An antibody Fv against a Serratia phosphoribosyltransferase family protein

The surface covered by the binder spans two helices of the target, the strands beside them and several loops, and it mixes charged side chains with exposed backbone and nonpolar patches. The target is a phosphoribosyltransferase family protein from Serratia, possibly a single domain of it, and the binder is an antibody Fv. All structures and changes in binding described here are a model's predictions, not laboratory measurements.

Target sequence: MKLGAFLMPAHPRYRSCLFLNGVEPGDNVYIVDDLISTGGALVGLISAVRKAGAEVSGILCVVEKRNYGGARRVFEATGISVQSLIEVDVSGEHSVVVGVNY

Starting design: VH: QVQLVQSGAEVKKPGASVKLSCKASGYPSRNYVIHWVRQAPGQSLEWLGWIHPKYGRTQYSQKFQDRVTITRDTSARTSYMELSSLRSGDTAVYFCARNNQFLSSLLMYYWGKGTLVTVSS VL: DIQMTQSPDSLAVSLGERATINCKSSQSLPPTDFGRSTLAWYQQKPGQPPKVLIYWTSRRASGVPDRFSASGSGTDFTLTISSLQAADVAVYYCHQSKNFISTFGQGTKVEIK

A model of the two together, with the target as the first chain:
Amino acid sequence: MKLGAFLMPAHPRYRSCLFLNGVEPGDNVYIVDDLISTGGALVGLISAVRKAGAEVSGILCVVEKRNYGGARRVFEATGISVQSLIEVDVSGEHSVVVGVNY
Amino acid sequence: QVQLVQSGAEVKKPGASVKLSCKASGYPSRNYVIHWVRQAPGQSLEWLGWIHPKYGRTQYSQKFQDRVTITRDTSARTSYMELSSLRSGDTAVYFCARNNQFLSSLLMYYWGKGTLVTVSS
Amino acid sequence: DIQMTQSPDSLAVSLGERATINCKSSQSLPPTDFGRSTLAWYQQKPGQPPKVLIYWTSRRASGVPDRFSASGSGTDFTLTISSLQAADVAVYYCHQSKNFISTFGQGTKVEIK
Repeated sequence: MKLGAFLMPAHPRYRSCLFLNGVEPGDNVYIVDDLISTGGALVGLISAVRKAGAEVSGILCVVEKRNYGGARRVFEATGISVQSLIEVDVSGEHSVVVGVNY
Repeated sequence: QVQLVQSGAEVKKPGASVKLSCKASGYPSRNYVIHWVRQAPGQSLEWLGWIHPKYGRTQYSQKFQDRVTITRDTSARTSYMELSSLRSGDTAVYFCARNNQFLSSLLMYYWGKGTLVTVSS
Repeated sequence: DIQMTQSPDSLAVSLGERATINCKSSQSLPPTDFGRSTLAWYQQKPGQPPKVLIYWTSRRASGVPDRFSASGSGTDFTLTISSLQAADVAVYYCHQSKNFISTFGQGTKVEIK
């Protein structure tokens, strides 16, 4: 099932107030982002959307830093399964593709 | 076009165990939850538990937690449910169900056709 | 685990009339993480697996006709079929998934009077 139009604000933590301006009670929000790392920003965003009285219907990230565990953190905290297109493991300056989901 | 293909009917004696399988086909995403639900003839639905195949994380119904084990294979495309110490009250159709890949809840959106398990002496 | 109690156990309604099914939970079903409750409604016709009708208390699943609506909060929830049709003859189950643990109500059989 697909939900309606989505607001996707910028993700930096210093912009957390911007997430509230575009979301109204009763909205259906589908989150699309370029990257998930530790998942803290997404947990925070989901909480803010829910506090505004809206629902999060799903999350798609282009890249998941798998070894950072963010997708699991989001699931355990929110019940939402983050979908990612490319999974990488990051070690220092190196990234290795460890999964492709498209 | 997610499809859940379940293993065939089983006939078991009381005290035995049964292990059923559920294989997900379709888009290759592995970030979803597989539920197991049973229904005795003419009776209500009973949720047994779920597994998140990617993480191996499980949750179980309090009623069944001592007798049910839910696992997955290495590919994380097949889930197994094993019910031990079978009794006649375990005669039921056993379903697997999966959430929609775009929905955020533990919603049982896609369902298998079910596997009949008959427990008789 | 949270108990879900439906009423009535069975319901006979004339074609075109309103059918109302109630569901009561043994604990409050507050919004998950500041959002909507985890309550859902499923329809099951004979010989078929269940089909989701409503999720997040009141949100219709894709392809579900407008005659199905639902509401509720706390411990009390309602599914309404505004104008019963022959295709709506089925058993209806409420379902909750608070804290990742699911339970179903005992079911309500809806028949044509």

Numbering runs sequentially along each chain. Binder residues are marked heavy or light, and unmarked residues belong to the target. At the start, the heavy chain's CDR-H1 lies along Ser81, Val82 and Gln83, while CDR-H2 meets the helix bearing Arg72, Phe75 and Glu76. The light chain reaches Arg50 on the other helix, along with Glu55 and Asn28. Each round alters the best design so far and is compared with it.

The first round makes the replacement light Thr32Asp, at a CDR-L1 position with no steady target contact. By the model, the variant is far less likely to bind, and it is set aside. It has no reliable placement on the target. No lost contact explains this, though a second negative charge beside light Asp33 may disturb the loop.

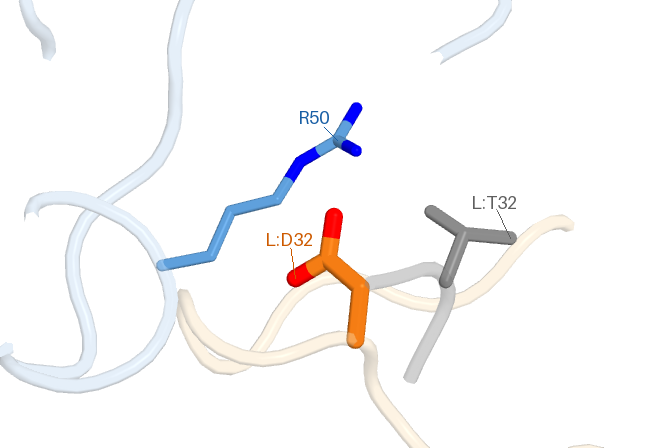
Light Thr32Asp near Arg50, overlaid on the earlier pose, with the old side chain gray, the new one orange and target residues blue. In every panel, a dashed line is a polar contact in that particular model; the description keeps to bonds found in a majority of the models.

Heavy Leu106Thr shortens a CDR-H3 side chain that also lacks a steady contact. The predicted chance of binding falls sharply, and the leucine stays. The model cannot place this variant with confidence. A bulky nonpolar group here may support the loop near Phe75, a job for which a small, polar threonine is poorly suited.

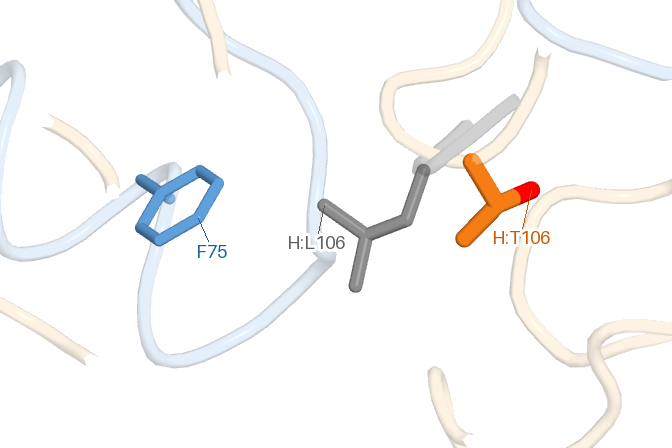
Heavy Leu106Thr beside the target's Phe75.

In CDR-H2, heavy His52Val removes a ring that rests against Phe75. This design too is much less likely to bind in the model, and is dropped. No trustworthy complex emerges. Valine is short and branched, and probably cannot reproduce the flat surface that histidine offers the target's ring.

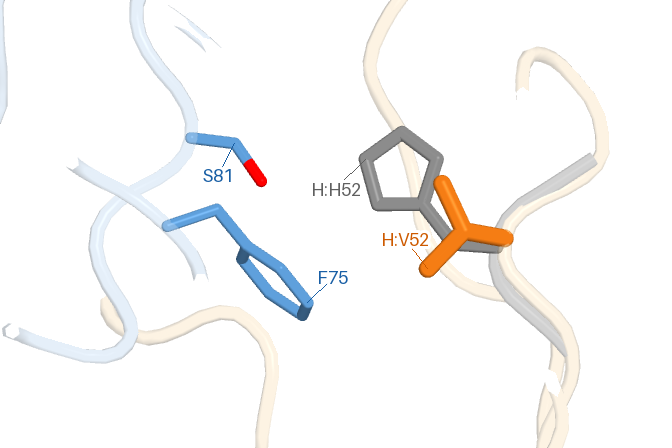
Heavy His52Val overlaid on the earlier pose, with Phe75 and Ser81.

The next round combines heavy Arg57Leu/Ser104Asn. The arginine forms a salt bridge with Glu76, and the serine, in CDR-H3, grazes Gly79. The model finds the pair more likely to bind, and both replacements are carried forward. Heavy Leu57 lies against Arg72, Phe75 and Glu76, while heavy Asn104 only brushes Ser57. Light Trp56 gains contact with Asn28 and light Arg59 with Gly26, but light Arg36 loses its salt bridge to Glu55. Nonpolar packing on the helix may be worth more than an exposed charge pair, although neither replacement is tested alone.

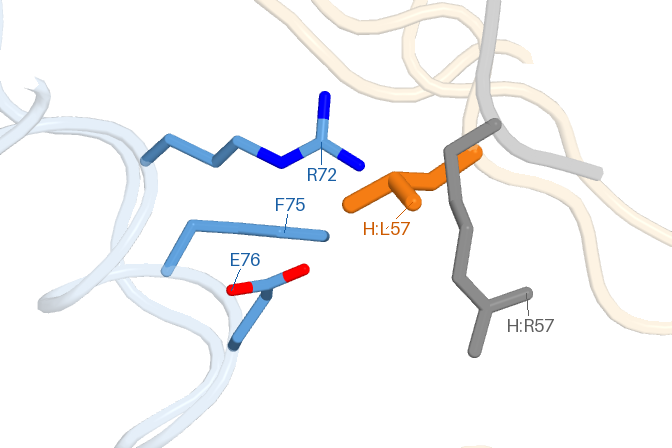
Heavy Arg57Leu with Arg72, Phe75 and Glu76.

Light Trp56Tyr changes a CDR-L2 residue that now spans Asn28, Glu55 and Ser57. Binding becomes less likely, by the model, so tryptophan is retained. Tyrosine holds only Glu55, and the contacts of heavy Tyr32 with Gln83 and light Arg59 with Gly26 disappear. The wider double ring seems necessary to bridge this patch.

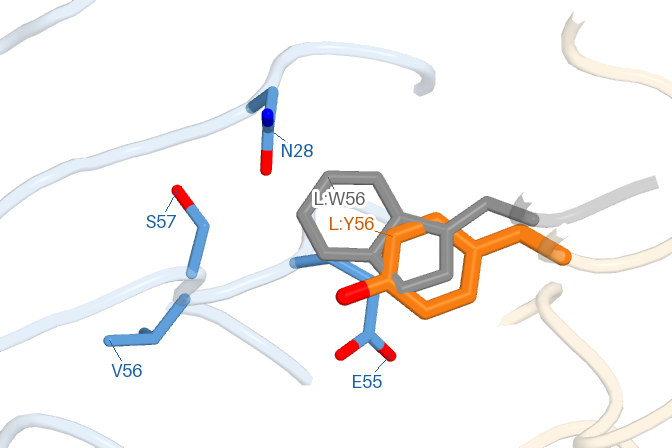
Light Trp56Tyr with Asn28, Glu55, Val56 and Ser57.

Heavy Tyr32His/Leu57Tyr alters a CDR-H1 tyrosine resting on Gln83 and the leucine covering Arg72, Phe75 and Glu76. The model rates the result far less likely to bind, and neither change is kept. Its position on the target is uncertain. Tyrosine might crowd the helix, or histidine might cover Gln83 poorly, but the two effects cannot be separated.

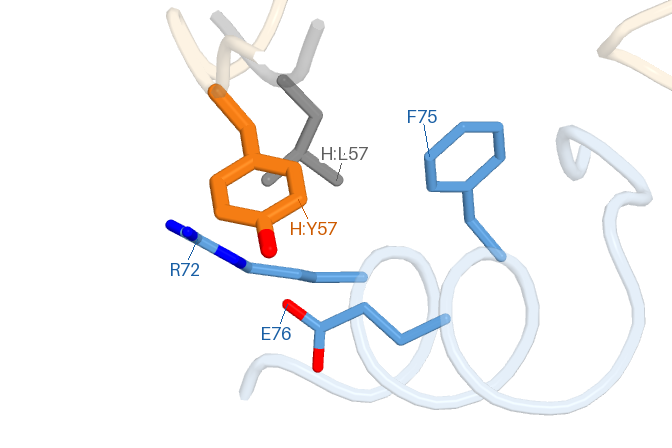
Heavy Leu57Tyr with Arg72, Phe75 and Glu76.

Light Gly35Thr adds a side chain where CDR-L1 just skims Arg50. The predicted likelihood of binding drops, and glycine remains. Threonine makes no firmer contact with Arg50, while heavy Tyr32 leaves Gln83 and light Arg59 leaves Gly26. Glycine permits backbone angles that other residues resist, so the loop may depend on that freedom.

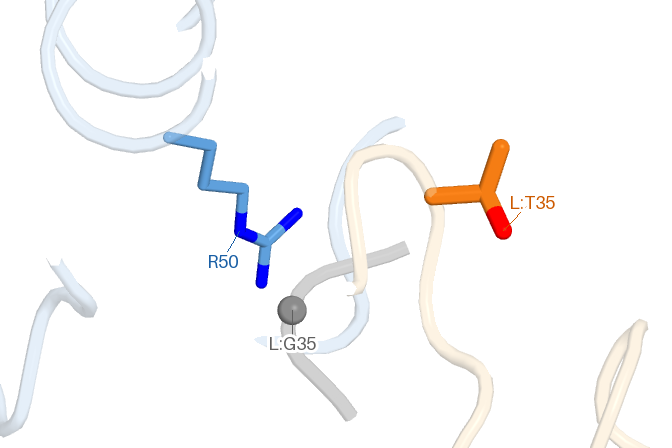
Light Gly35Thr near Arg50, with the earlier binder overlaid on the new pose.

Heavy Tyr55Ser takes away a CDR-H2 ring that lies on Ala71 and Arg72 and hydrogen-bonds to the backbone of Arg72. The variant is far less likely to bind, according to the model, and is discarded. It finds no dependable pose. Serine retains a hydroxyl but is presumably too short to cover the helix.

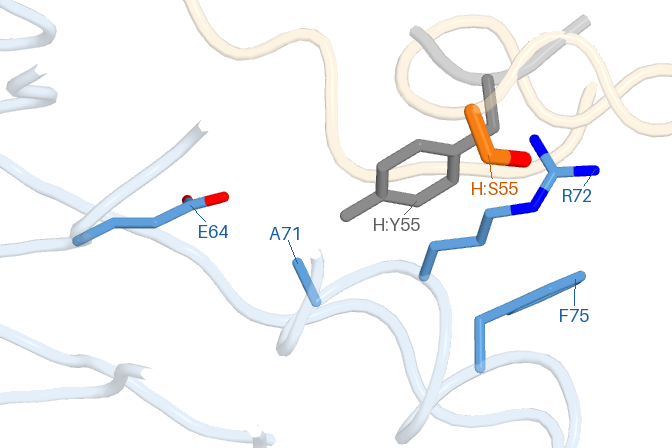
Heavy Tyr55Ser with Glu64, Ala71, Arg72 and Phe75.

Heavy Tyr55His puts a smaller ring in place of the same tyrosine on Ala71 and Arg72. This time the model judges binding more likely, and the variant becomes the best design so far. Histidine keeps that packing and adds Phe75, while its own backbone hydrogen-bonds to Arg72. The position appears to need a ring, and a compact one may settle more closely against the helix.

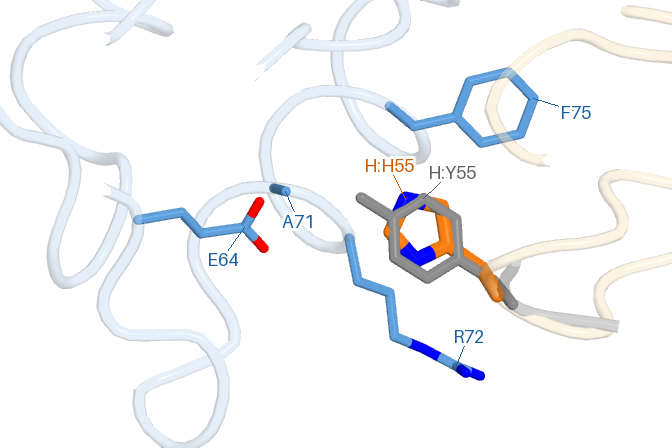
Heavy Tyr55His with Glu64, Ala71, Arg72 and Phe75.

In CDR-H1, heavy Pro28Thr exchanges a proline that lightly touches Gln83. The design is about as likely to bind as before, by the model, and the proline stays. Threonine has no steady contact. Heavy Ser105 gains packing on Phe75 and a hydrogen bond between its backbone and that of Gly79, while light Phe34 loses Ser47. These shifts may offset each other, and the proline seems to contribute little.

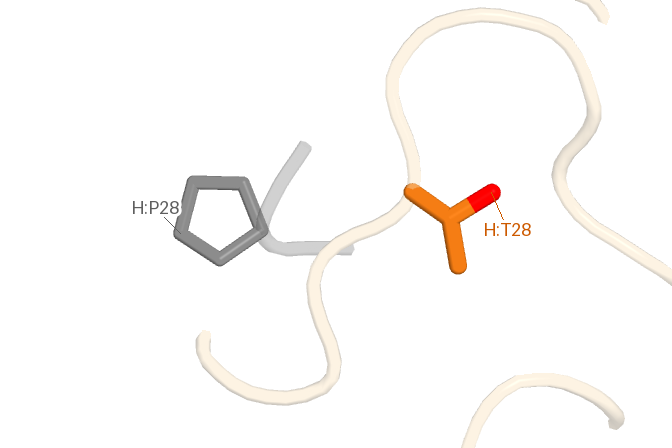
Heavy Pro28Thr, with the earlier binder overlaid on the new pose and no target residue near enough to draw.

Heavy Arg30Thr/His55Tyr replaces a CDR-H1 arginine paired with Glu87 and the histidine on Ala71, Arg72 and Phe75. Together they make binding less likely in the model, and both are rejected. Threonine has no steady partner, and tyrosine keeps Arg72 and Phe75 but lacks the Ala71 contact and the hydrogen bond. Heavy Asn31 also loses its backbone bond to Ser81, heavy Tyr32 loses Gln83, and light Phe34 loses Ser47. The earlier comparison at heavy position 55 suggests that tyrosine bears some of the cost, leaving the salt bridge's share unknown.

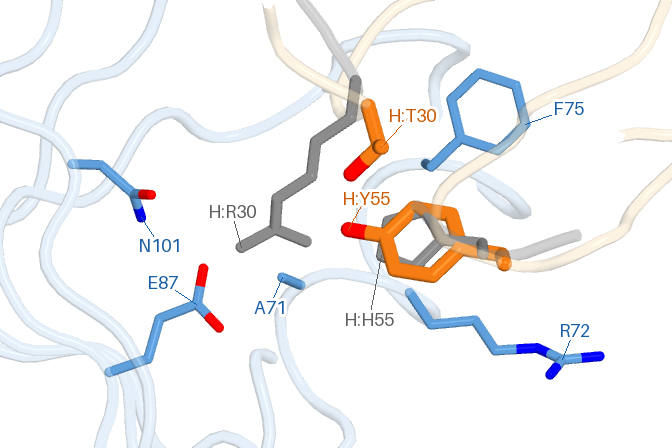
Heavy Arg30Thr/His55Tyr with Ala71, Arg72, Phe75, Glu87 and Asn101.

Light Thr32His returns to a threonine that now grazes Arg50. The predicted chance of binding is essentially unchanged, and the replacement is not adopted. Histidine touches Arg50 just as faintly, and the links from heavy Asn31 to Ser81 and heavy Tyr32 to Gln83 lapse. Since a larger, mostly neutral residue is tolerated, the earlier trouble with aspartate may stem from its charge.

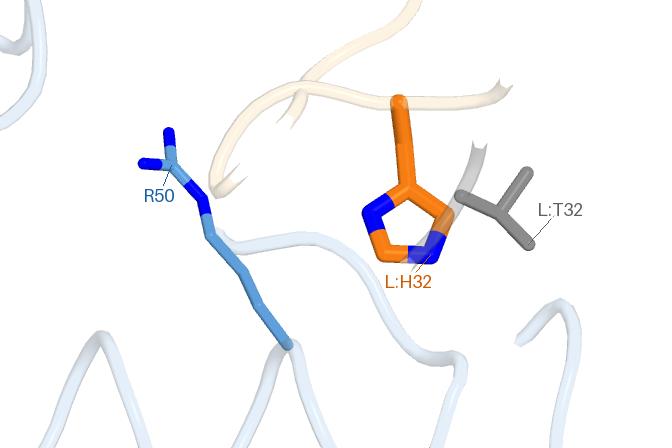
Light Thr32His near Arg50, with the earlier binder overlaid on the new pose.

Heavy Leu106Phe enlarges the CDR-H3 leucine, which still has no steady target contact. By the model, the variant is more likely to bind, and it takes over as the best design so far. Phenylalanine reaches Phe75 and Gly79, although light Phe34 loses Ser47. Threonine, leucine and phenylalanine thus rank in order of nonpolar bulk, suggesting a space that the ring fills best.

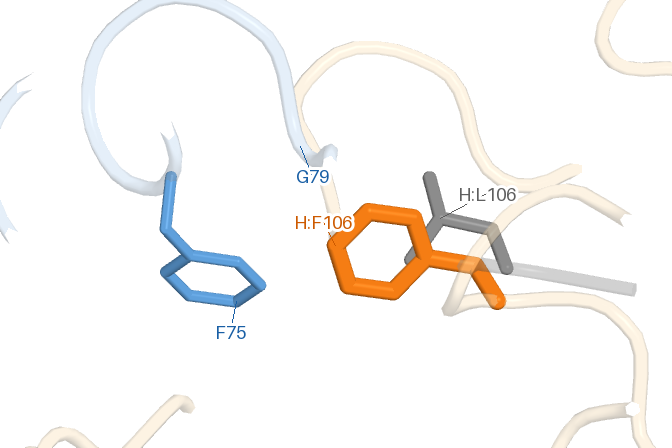
Heavy Leu106Phe with Phe75 and Gly79.

Heavy Trp50Ile removes another CDR-H2 ring that leans on Phe75. The model's likelihood of binding falls steeply, so tryptophan is kept. No convincing arrangement of the complex remains. Isoleucine is nonpolar too, which suggests that the size and flat shape of tryptophan matter, either for enclosing Phe75 or for bracing the neighboring loops.

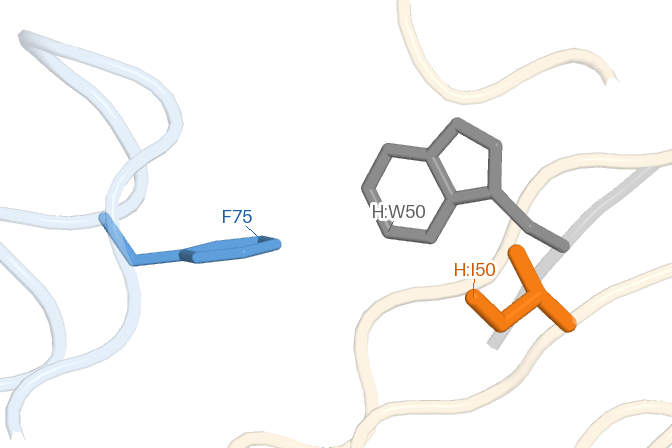
Heavy Trp50Ile beside Phe75.

Heavy Phe106Leu/light Phe34Leu exchanges the ring on Phe75 and Gly79 and a CDR-L1 ring on Arg50. This combination is less likely to bind, by the model, and both phenylalanines stay. Heavy Leu106 has no steady contact, and light Leu34 trades packing for a hydrogen bond from its backbone to Arg50. Light Phe100 loses Thr78, while the backbone of heavy Asn31 gains a bond to Gln83. Undoing the earlier gain at heavy position 106 could account for the decline, so the light replacement's effect is unresolved.

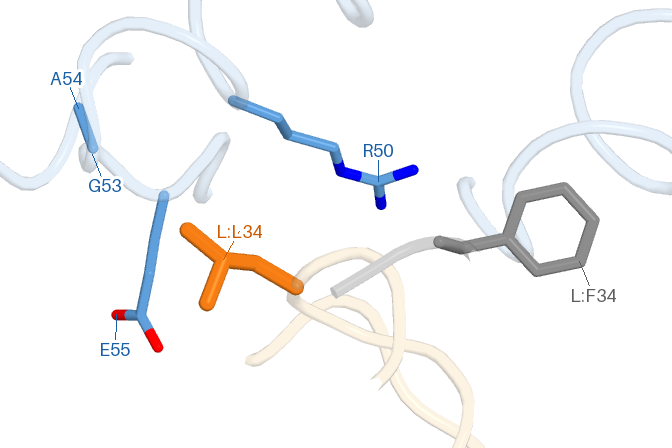
Light Phe34Leu with Arg50, Gly53, Ala54 and Glu55, the earlier binder overlaid on the new pose.

Light Gly35Tyr places a large ring at the glycine, which now brushes Arg50 and Glu55. The model makes this variant less likely to bind, and it is not carried forward. Tyrosine finds no steady partner, though light Arg36 gains a hydrogen bond to the backbone of Gly53, and the backbone of heavy Asn31 gains one to Gln83. The contacts do not explain the loss, but as with threonine, the loop may need glycine's flexibility.

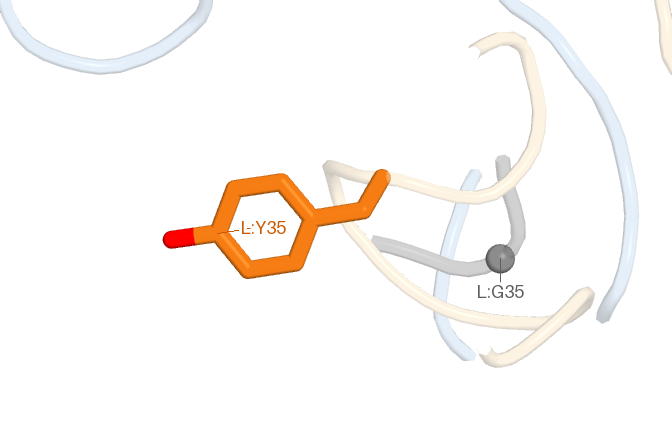
Light Gly35Tyr, with the earlier binder overlaid on the new pose and no target residue near enough to draw.

The best design overall carries heavy Tyr55His/Arg57Leu/Ser104Asn/Leu106Phe and an unchanged light chain. By the model it is far more likely to bind than the starting design, and its interface is predicted with confidence.

Final design: VH: QVQLVQSGAEVKKPGASVKLSCKASGYPSRNYVIHWVRQAPGQSLEWLGWIHPKHGLTQYSQKFQDRVTITRDTSARTSYMELSSLRSGDTAVYFCARNNQFLNSFLMYYWGKGTLVTVSS VL: DIQMTQSPDSLAVSLGERATINCKSSQSLPPTDFGRSTLAWYQQKPGQPPKVLIYWTSRRASGVPDRFSASGSGTDFTLTISSLQAADVAVYYCHQSKNFISTFGQGTKVEIK

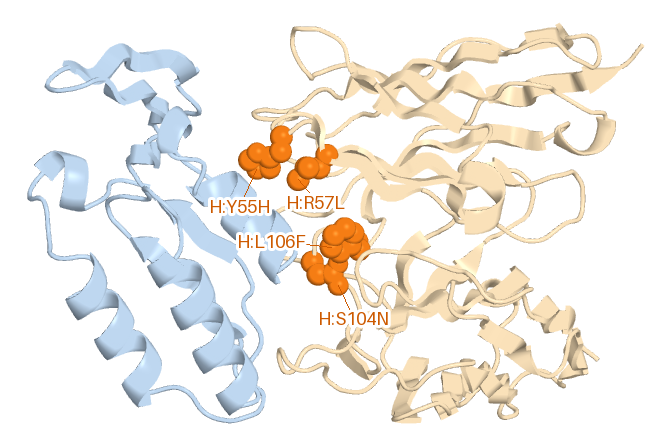
The final complex, with the target pale blue, the binder pale orange and side chains that differ from the start as orange spheres.

The predictions favor, above all, a close enclosure of the target's Phe75. Heavy Trp50, His52, His55 and Phe106 supply rings, and heavy Val33 and Leu57 add nonpolar surface. Heavy position 55 does best with a compact ring on Ala71 and Arg72, and heavy position 106 with a large nonpolar one reaching Gly79. Leucine suits heavy position 57, though it is only introduced alongside heavy Asn104.

Around this center, the modelled interface pairs heavy Lys54 with Glu64 and Glu87, heavy Arg30 with Glu87, and heavy Asn31 with the strand from Ser81 to Gln83. Heavy Phe102 covers Tyr30, and light Phe34 covers Arg50, but the separate worth of these contacts is untested. In the light chain, the predictions favor a broad tryptophan at position 56 across Asn28 and Glu55, and glycine at position 35. They disfavor aspartate at light position 32 and, most consistently, small or branched side chains in place of the bulky ones around Phe75.